# Fitting a minibinder to a STAS/SEC14 domain protein from Tamlana

How do you get a grip on a surface that is part grease and part polar? On this site, methionine, isoleucine, valine and phenylalanine sit among serines, threonines and polar loops. A binder has to cover the hydrocarbon without stranding groups that would otherwise hydrogen-bond to water.

Our target is a STAS/SEC14 domain-containing protein from Tamlana, possibly just one domain of it: MKFEDSSIYKELNPEKLVLPFGEFYLTDKFIVAEIYDGEHVDWSKIELLLTKIESFYKKNTKLAYISHRINDYSVNPQIWSHWENTFDFIVASAIVIYKSTTLMNASIEKVFANKSLKRCRSLEEGINWVNNLKEFA

We start from this helical minibinder of 73 residues: NAEELENALWKGFTETEKAYLRYLKRKIFALLREYARLKKSKAGDAKARMAIVKAQIYYYWQLYHNTFQRAKQ

Here is the predicted structure of the unmutated complex.
């Protein structure tokens, strides 16, 4: 279930970033995000995350964001447009969904996102989609 | 199954709160379907109507979120 327990994790050997609200795995092309159960994702958390990420990547690096929703937490859907208007280095996002309530929340978030956002049913699907993004071509 | 996992998420809520959350969820999905329909529409007012539906989605999301937060105490 967790990314860290997957064979894909072992192949990629990513840098791990632990923050008070989640665990984040940094690769050459994408970030895998696992937010802790019961959190509410707001602007302050996204800003902290993006500040930390800047230290790991060269200027002008473009990335994809993979939200691996193995826990139950809430997201203010307006964050997607705010984040996209403020930062441009994340070019597309995938949301990996396992539950009906998570599907509802992700579907709402997709309405508010302007960049590419794909709802996926597995981590493998999300990673495969990200690796084939035209935005990286 | 998905229903069993959802019931576990709502454990500790009153039957009134659960009924309200189910209503809000149905309302949100109906609005999401309408948004998708309008996005494919070529009617001249489709974009204006999409903006209205998007605002309604956010309104019902706020009701859902606030109900869920209050019920968790």
């Amino acid at each position: 279930m967790k990314f860290e327990d997957s064979s894909i994790y072992k192949e990629l050997n990513p840098e791990k970033l632990v923050l008070p609200f989640g665990e984040f795995y940094l690769t050459d092309k994408f970030i895998v995000a696992e937010i802790y159960d019961g959190e509410h994702v707001d602007w302050s958390k996204i800003e902290l995350l993006l500040t930390k990420i800047e230290s790991f990547y060269k200027k002008n690096t473009k990335l994809a964001y993979i939200s691996h929703r193995i826990n139950d937490y809430s997201v203010n859907p307006q964050i997607w447009s705010h984040w996209e208007n403020t930062f441009d280095f994340i070019v597309a996002s995938a949301i990996v969904i396992y539950k009906s309530t998570t599907l509802m929340n992700a579907s709402i978030e997709k309405v508010f996102a302007n960049k590419s956002l794909k709802r996926c049913r597995s981590l493998e699907e999300g990673i495969n989609w990200v690796n084939n993004l035209k935005e990286f071509a | 199954n998905a229903e069993e996992l959802e019931n576990a998420l709502w454990k500790g809520f009153t039957e009134t709160e659960k009924a309200y959350l189910r209503y809000l969820k149905r309302k949100i999905f109906a609005l999401l379907r309408e948004y998708a329909r309008l996005k494919k529409s070529k009617a001249g007012d489709a974009k204006a109507r999409m903006a209205i539906v998007k605002a309604q989605i956010y309104y019902y999301w706020q009701l859902y979120h606030n109900t869920f937060q209050r019920a968790k105490q």

Every structure and outcome here is computed, and none has been checked by experiment.

At the outset, the binder's second and third helices face the target's helical residues Met104, Ser107, Ile108, Val111 and Phe112. The third also reaches target His40, Asn76, Pro77 and Gln78, while the first lies by target Asp72, Lys99 and Thr101. All edits are to the binder. Each mutant is built on the best design so far, the current lead, and replaces it only by doing better.

## Trp10Phe

We begin in the first helix with Trp10Phe, which is predicted to improve binding. Neither ring makes a lasting contact with the target, so the contacts don't explain the gain. The smaller ring may sit better within the binder itself, but that is a guess. This mutant becomes the current lead.

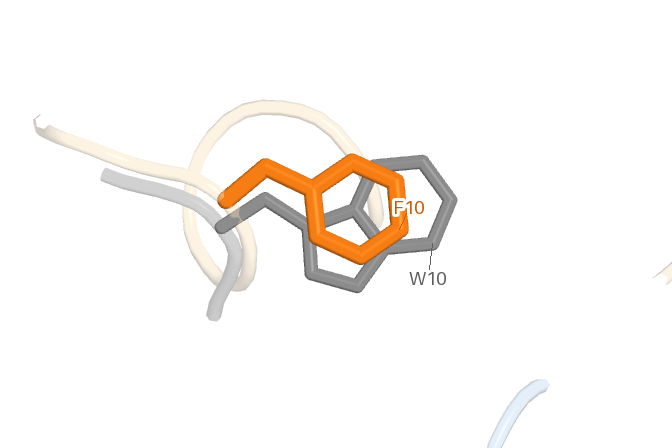
Trp10Phe, with the old side chain in gray and the new one in orange; target residues, blue in these close-ups, are too distant to be drawn here. Here and below, any dashes link polar atoms that lie close in one sampled model; the text counts only contacts that most of the models share.

## Lys72Phe

Lys72Phe, near the end of the third helix, is predicted to be harmful. The lysine only grazes target Gly38, whereas phenylalanine rests against it. Binder His65 also gains a hydrogen bond to target Ser74, while binder Leu9 loses touch with target Thr101. Perhaps this polar loop offers a greasy ring too little cover. We keep the lysine.

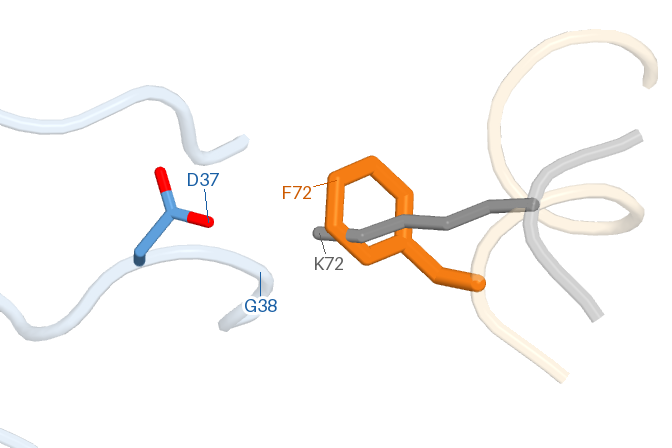
Lys72Phe beside target Asp37 and Gly38, with the old binder overlaid on the new pose.

## Leu32Glu

Move to the second helix, where Leu32Glu is expected to give a much weaker binder. Leucine lies against target Ser107 and Ile108. Glutamate still meets Ser107, but trades the hydrophobic contact with Ile108 for a hydrogen bond to its backbone. That bond probably cannot repay the cost of pulling a carboxylate out of water, and leucine stays.

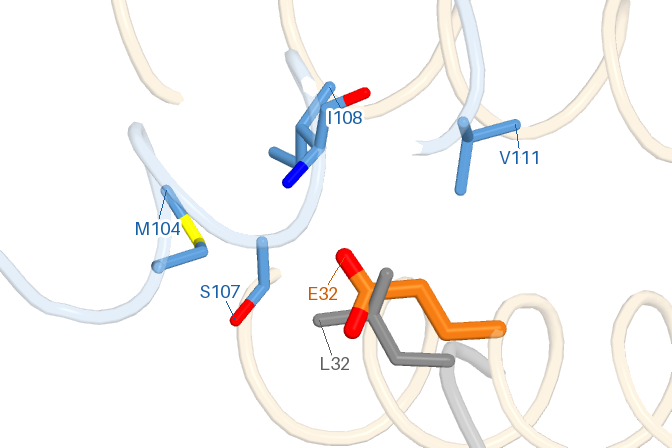
Leu32Glu among target Met104, Ser107, Ile108 and Val111.

## Leu9Val + Leu32Ala

The mutant Leu9Val + Leu32Ala is far less likely to bind, by the model. In the first helix, valine preserves leucine's contact with target Thr101. Alanine at 32, however, falls short of target Ser107 and Ile108. I suspect that gap, although two simultaneous edits leave the blame unsettled. Neither goes forward.

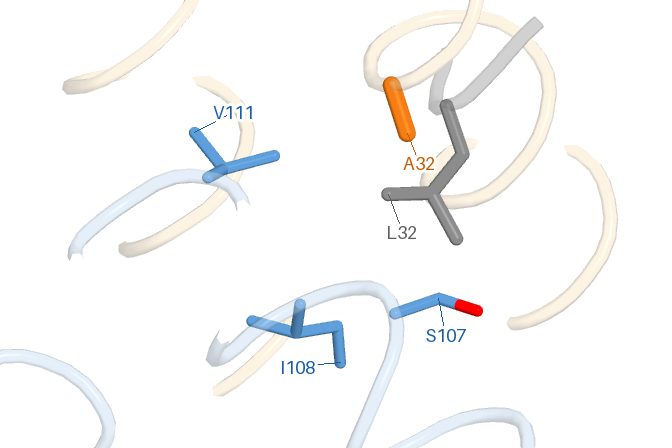
The Leu32Ala edit, with target Ser107, Ile108 and Val111.

## Leu32Trp + Tyr64Asn

Leu32Trp + Tyr64Asn is predicted to diminish binding sharply. Tryptophan retains the contacts with target Ser107 and Ile108, but asparagine, in the third helix, gives up the tyrosine's contact with target Met104. Binder Lys25 and Ile28 leave that methionine too, and binder Leu9 leaves target Thr101.

New contacts form between the third helix and target Val75, Asn76 and Phe112, suggesting that the binder shifts. The added bulk, the missing ring or both could be responsible, and we drop the pair.

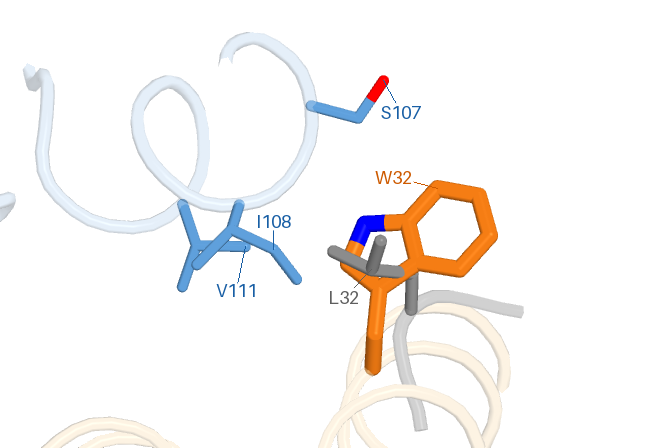
The Leu32Trp edit, with target Ser107, Ile108 and Val111.

## Leu5Asp + Phe29Tyr

Now take Leu5Asp + Phe29Tyr, a combination predicted to boost binding. In the current lead, Leu5 has no persistent partner on the target. Aspartate settles against target Lys99 and hydrogen-bonds to Ser100, including its backbone. Carboxylates often suit the start of a helix, where backbone NH groups are free, and the nearby lysine may help.

In the second helix, tyrosine lies against target Met104 just as phenylalanine does. The aspartate offers the more visible explanation, but neither edit is tested alone. Both enter the current lead.

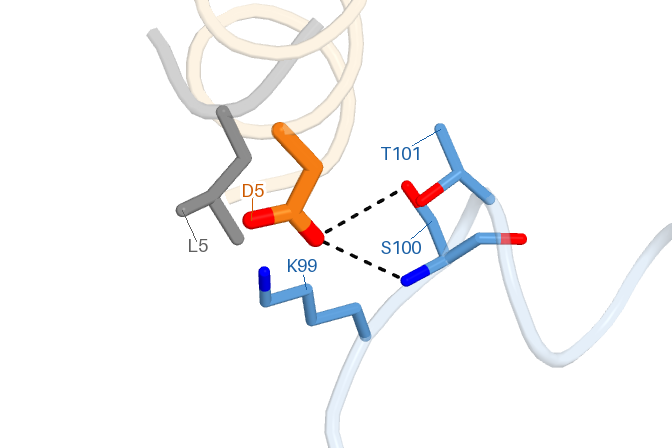
The Leu5Asp edit beside target Lys99, Ser100 and Thr101.

## Lys25Met

Lys25Met, also in the second helix, is predicted to be helpful. Both side chains touch target Met104, so the partner is unchanged. Methionine offers similar reach without the charge, which plausibly makes it a better neighbour for a hydrophobic side chain. Farther away, binder Lys72 picks up a hydrogen bond to the backbone of target Gly38. We carry Met25 forward.

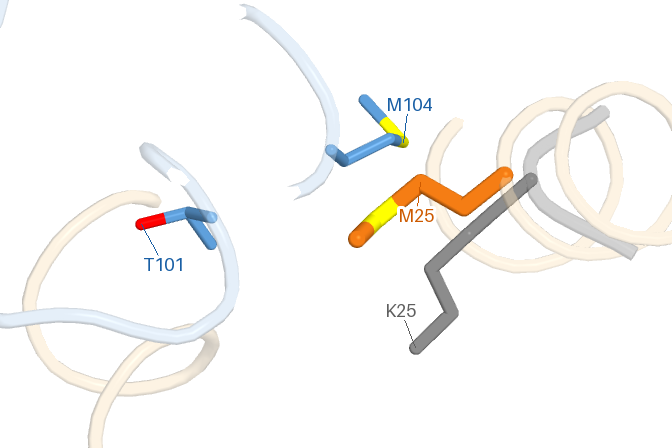
Lys25Met next to target Thr101 and Met104.

## Tyr64Leu + Lys72Gln

With Tyr64Leu + Lys72Gln, we expect a weaker binder. Leucine only brushes target Met104, where tyrosine makes a firm contact, and glutamine loses the lysine's hydrogen bond to target Gly38. Binder Trp61 gains a contact with target Val75, apparently too little to compensate. Either loss could matter, and the current lead is unchanged.

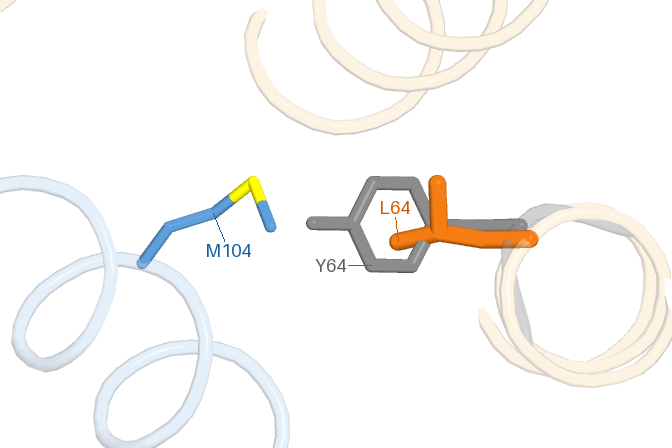
The Tyr64Leu edit beside target Met104.

## Ile57Glu

Ile57Glu, in the third helix, is predicted to impair binding severely. Isoleucine nestles against target Ile108 and Val111. With glutamate, the model cannot place the binder reliably, so we have no new contacts to read. The likely trouble is a charge facing hydrocarbon that cannot replace its water. Isoleucine remains.

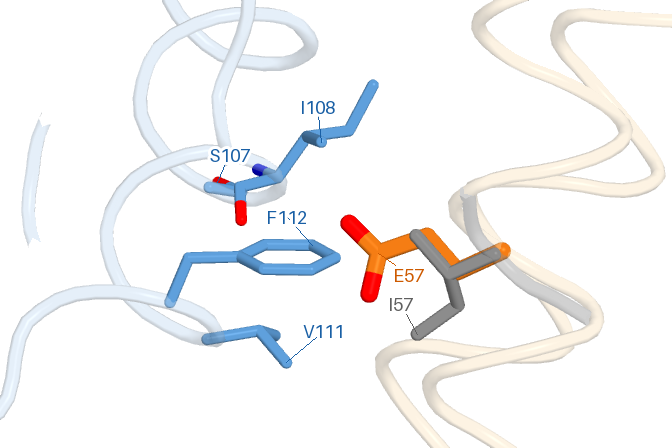
Ile57Glu overlaid on the earlier design's pose, with target Ser107, Ile108, Val111 and Phe112.

## Leu32Met + Lys54Arg

By the model, Leu32Met + Lys54Arg makes the design less likely to bind. Methionine keeps target Ser107 and Ile108 and adds Val111. In the third helix, arginine meets target Val111 and Phe112, as lysine does.

Look at the neighbours, though. Binder Ile57 exchanges target Ile108 and Val111 for Phe112, and binder Ile28 loses target Met104. Binder Met25 and Tyr58 gain contacts, but the rearranged interface seems to fit less well. We cannot separate the two edits, and keep neither.

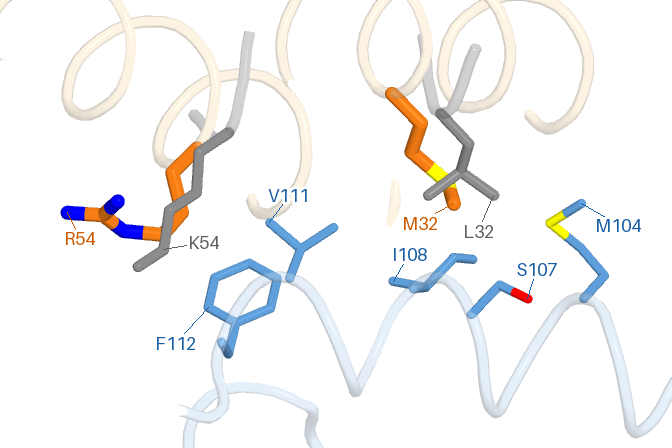
Leu32Met + Lys54Arg with target Met104, Ser107, Ile108, Val111 and Phe112.

## Glu6Ile

Back in the first helix, Glu6Ile is predicted to be harmless, with no real benefit either. Both residues only skim target Thr101. Notice that binder Lys72 loses its hydrogen bond to target Gly38 at no evident cost, which suggests that bond contributes little. The current lead keeps its glutamate.

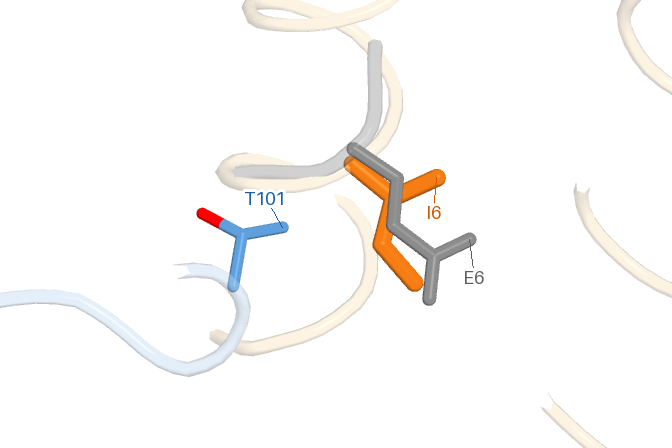
Glu6Ile near target Thr101.

## Leu32Val

Leu32Val is predicted to diminish binding. Valine keeps target Ile108 but exchanges Ser107 for Val111. Meanwhile, binder Ile28 parts from target Met104, and binder Ile57 from target Ile108. The shorter, branched side chain probably changes how the helices seat, so we stay with leucine.

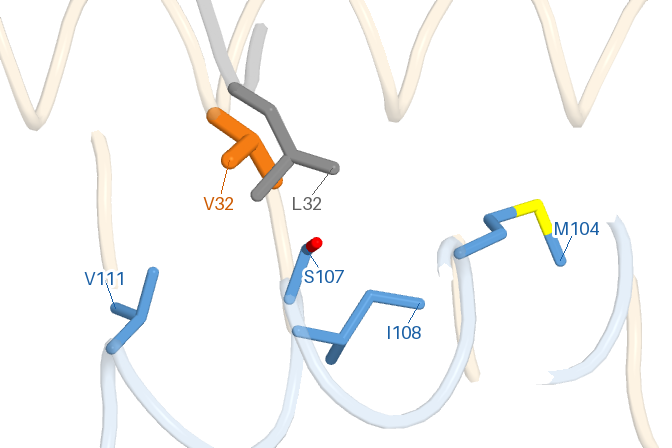
Leu32Val facing target Met104, Ser107, Ile108 and Val111.

## Leu32Phe

The Leu32Phe mutant is expected to be a weaker binder. The ring holds target Ser107 and Ile108 and extends to Val111, while binder Trp61 gains target Ile108. These added contacts don't account for the decline. A flat, rigid ring may simply fit the space less comfortably than leucine, which we retain.

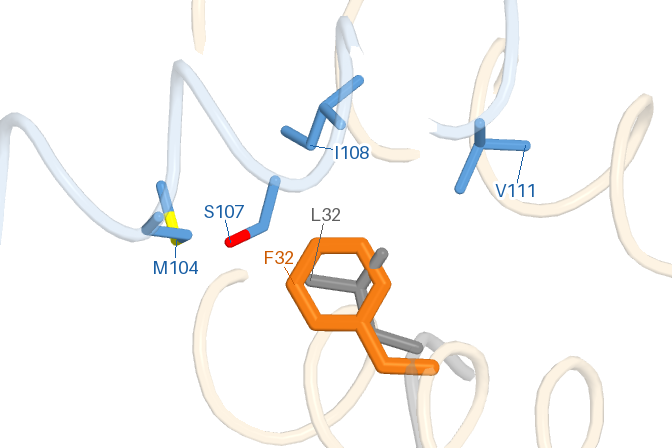
Leu32Phe alongside target Met104, Ser107, Ile108 and Val111.

## Trp61Asn

In the third helix, Trp61Asn is predicted to impair binding. Tryptophan spans target His40, Asn76 and Pro77. Asparagine abandons them and touches target Ile108 instead, and the bond from binder Lys72 to target Gly38 disappears. A small amide presumably cannot cover what the broad indole does. Tryptophan keeps its place.

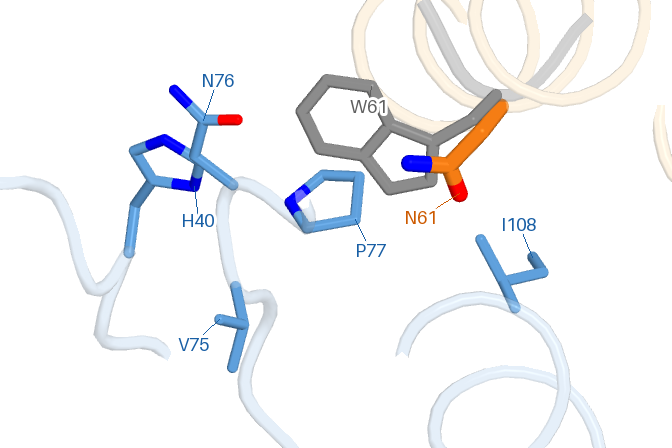
Trp61Asn with target His40, Val75, Asn76, Pro77 and Ile108.

## Ile57Phe

For Ile57Phe, the model says binding is much less likely. Phenylalanine retains target Ile108 and Val111 and adds Phe112, and binder Trp61 gains target Val75. Yet binder Leu32 loses target Ile108, and binder Tyr58 loses target Pro77 and Phe112. The ring appears to make its contacts by crowding out its neighbours. Taken with the glutamate mutant, this argues that both size and polarity matter, and we keep isoleucine.

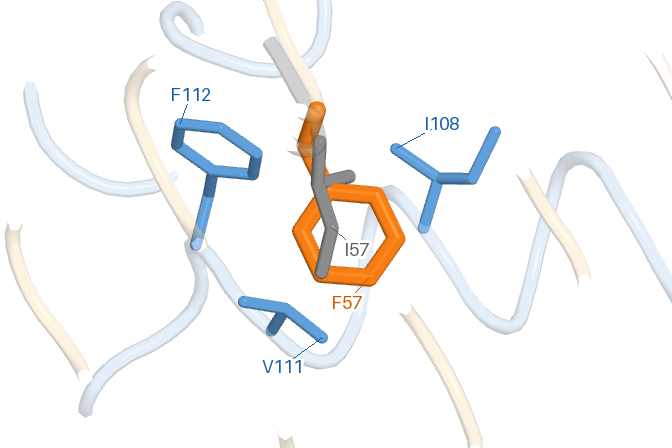
Ile57Phe against target Ile108, Val111 and Phe112.

## Lys54Trp + Gln69Tyr

Lys54Trp + Gln69Tyr, both in the third helix, is predicted to be very harmful. In the current lead, the lysine lies along target Val111 and Phe112, and the glutamine just reaches target Ser74. The mutant yields no trustworthy bound arrangement. Tryptophan may be too bulky where a slender lysine fits, but we cannot clear the tyrosine, and both are set aside.

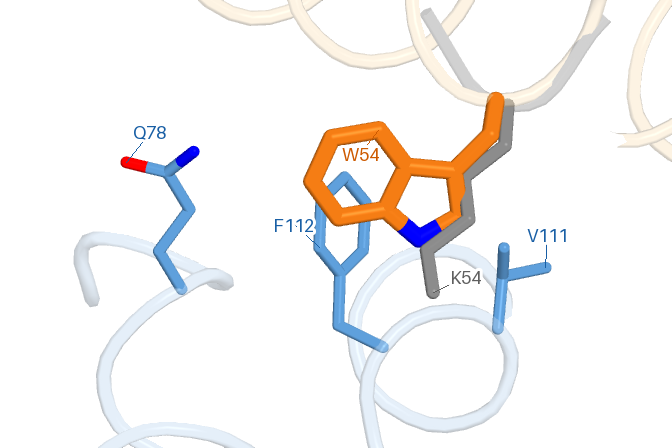
The Lys54Trp edit, with target Gln78, Val111 and Phe112.

## Leu32Gly

Leu32Gly is expected to produce a far weaker binder. With no side chain, the contacts with target Ser107 and Ile108 vanish, and binder Ile28 also loses target Met104. Glycine probably leaves a hole and may loosen the helix as well. The current lead stands.

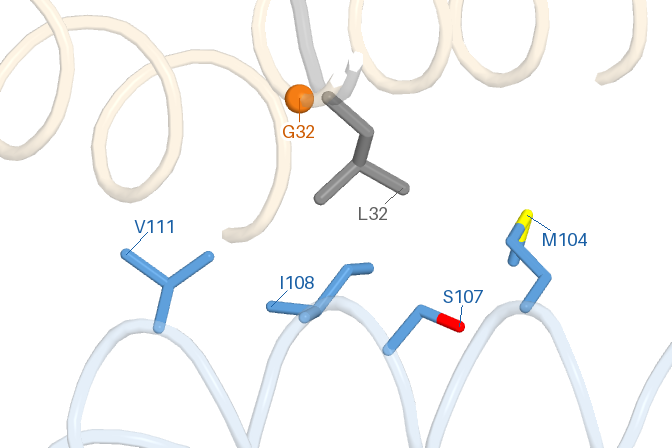
Leu32Gly opposite target Met104, Ser107, Ile108 and Val111.

## What the target asks of a binder

The best design overall carries Leu5Asp + Trp10Phe + Lys25Met + Phe29Tyr. Its interface is modelled with confidence, and it is predicted to be a much stronger binder than our starting point.

Here is its sequence: NAEEDENALFKGFTETEKAYLRYLMRKIYALLREYARLKKSKAGDAKARMAIVKAQIYYYWQLYHNTFQRAKQ

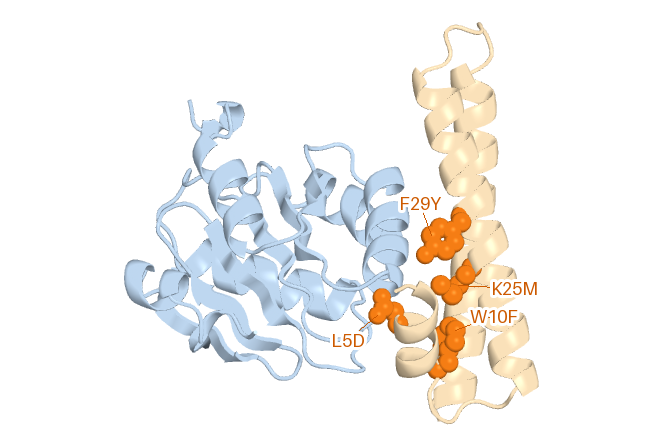
The final complex, with the target in pale blue, the binder in pale orange and the side chains that differ from the start as orange spheres.

So what do the predictions favor? Above all, they favor medium-sized aliphatic side chains against the target's Ile108 and its neighbours: leucine at binder position 32 and isoleucine at 57. Leucine beats every alternative tried, with charge or a missing side chain especially costly. At 57, both glutamate and phenylalanine fare very badly.

Around target Met104, they favor uncharged cover from binder Met25, Ile28, Tyr29 and Tyr64, with the clearest evidence for methionine over lysine. They prefer the broad Trp61 to a small amide across target His40, Asn76 and Pro77. Binder Lys54 is worth keeping against target Val111 and Phe112, although its replacements come only in pairs. Binder Tyr35 and Tyr58 also contact that patch, but go untested.

Toward the edges, the predictions favor binder Asp5 hydrogen-bonding to target Ser100, with the credit shared with Tyr29, and lysine over phenylalanine at 72. Position 6 tolerates either residue tried, and Phe10 helps without a direct contact. What they argue against is burying charge on the hydrophobic patch, leaving gaps over it, or adding bulk that gains contacts at its neighbours' expense.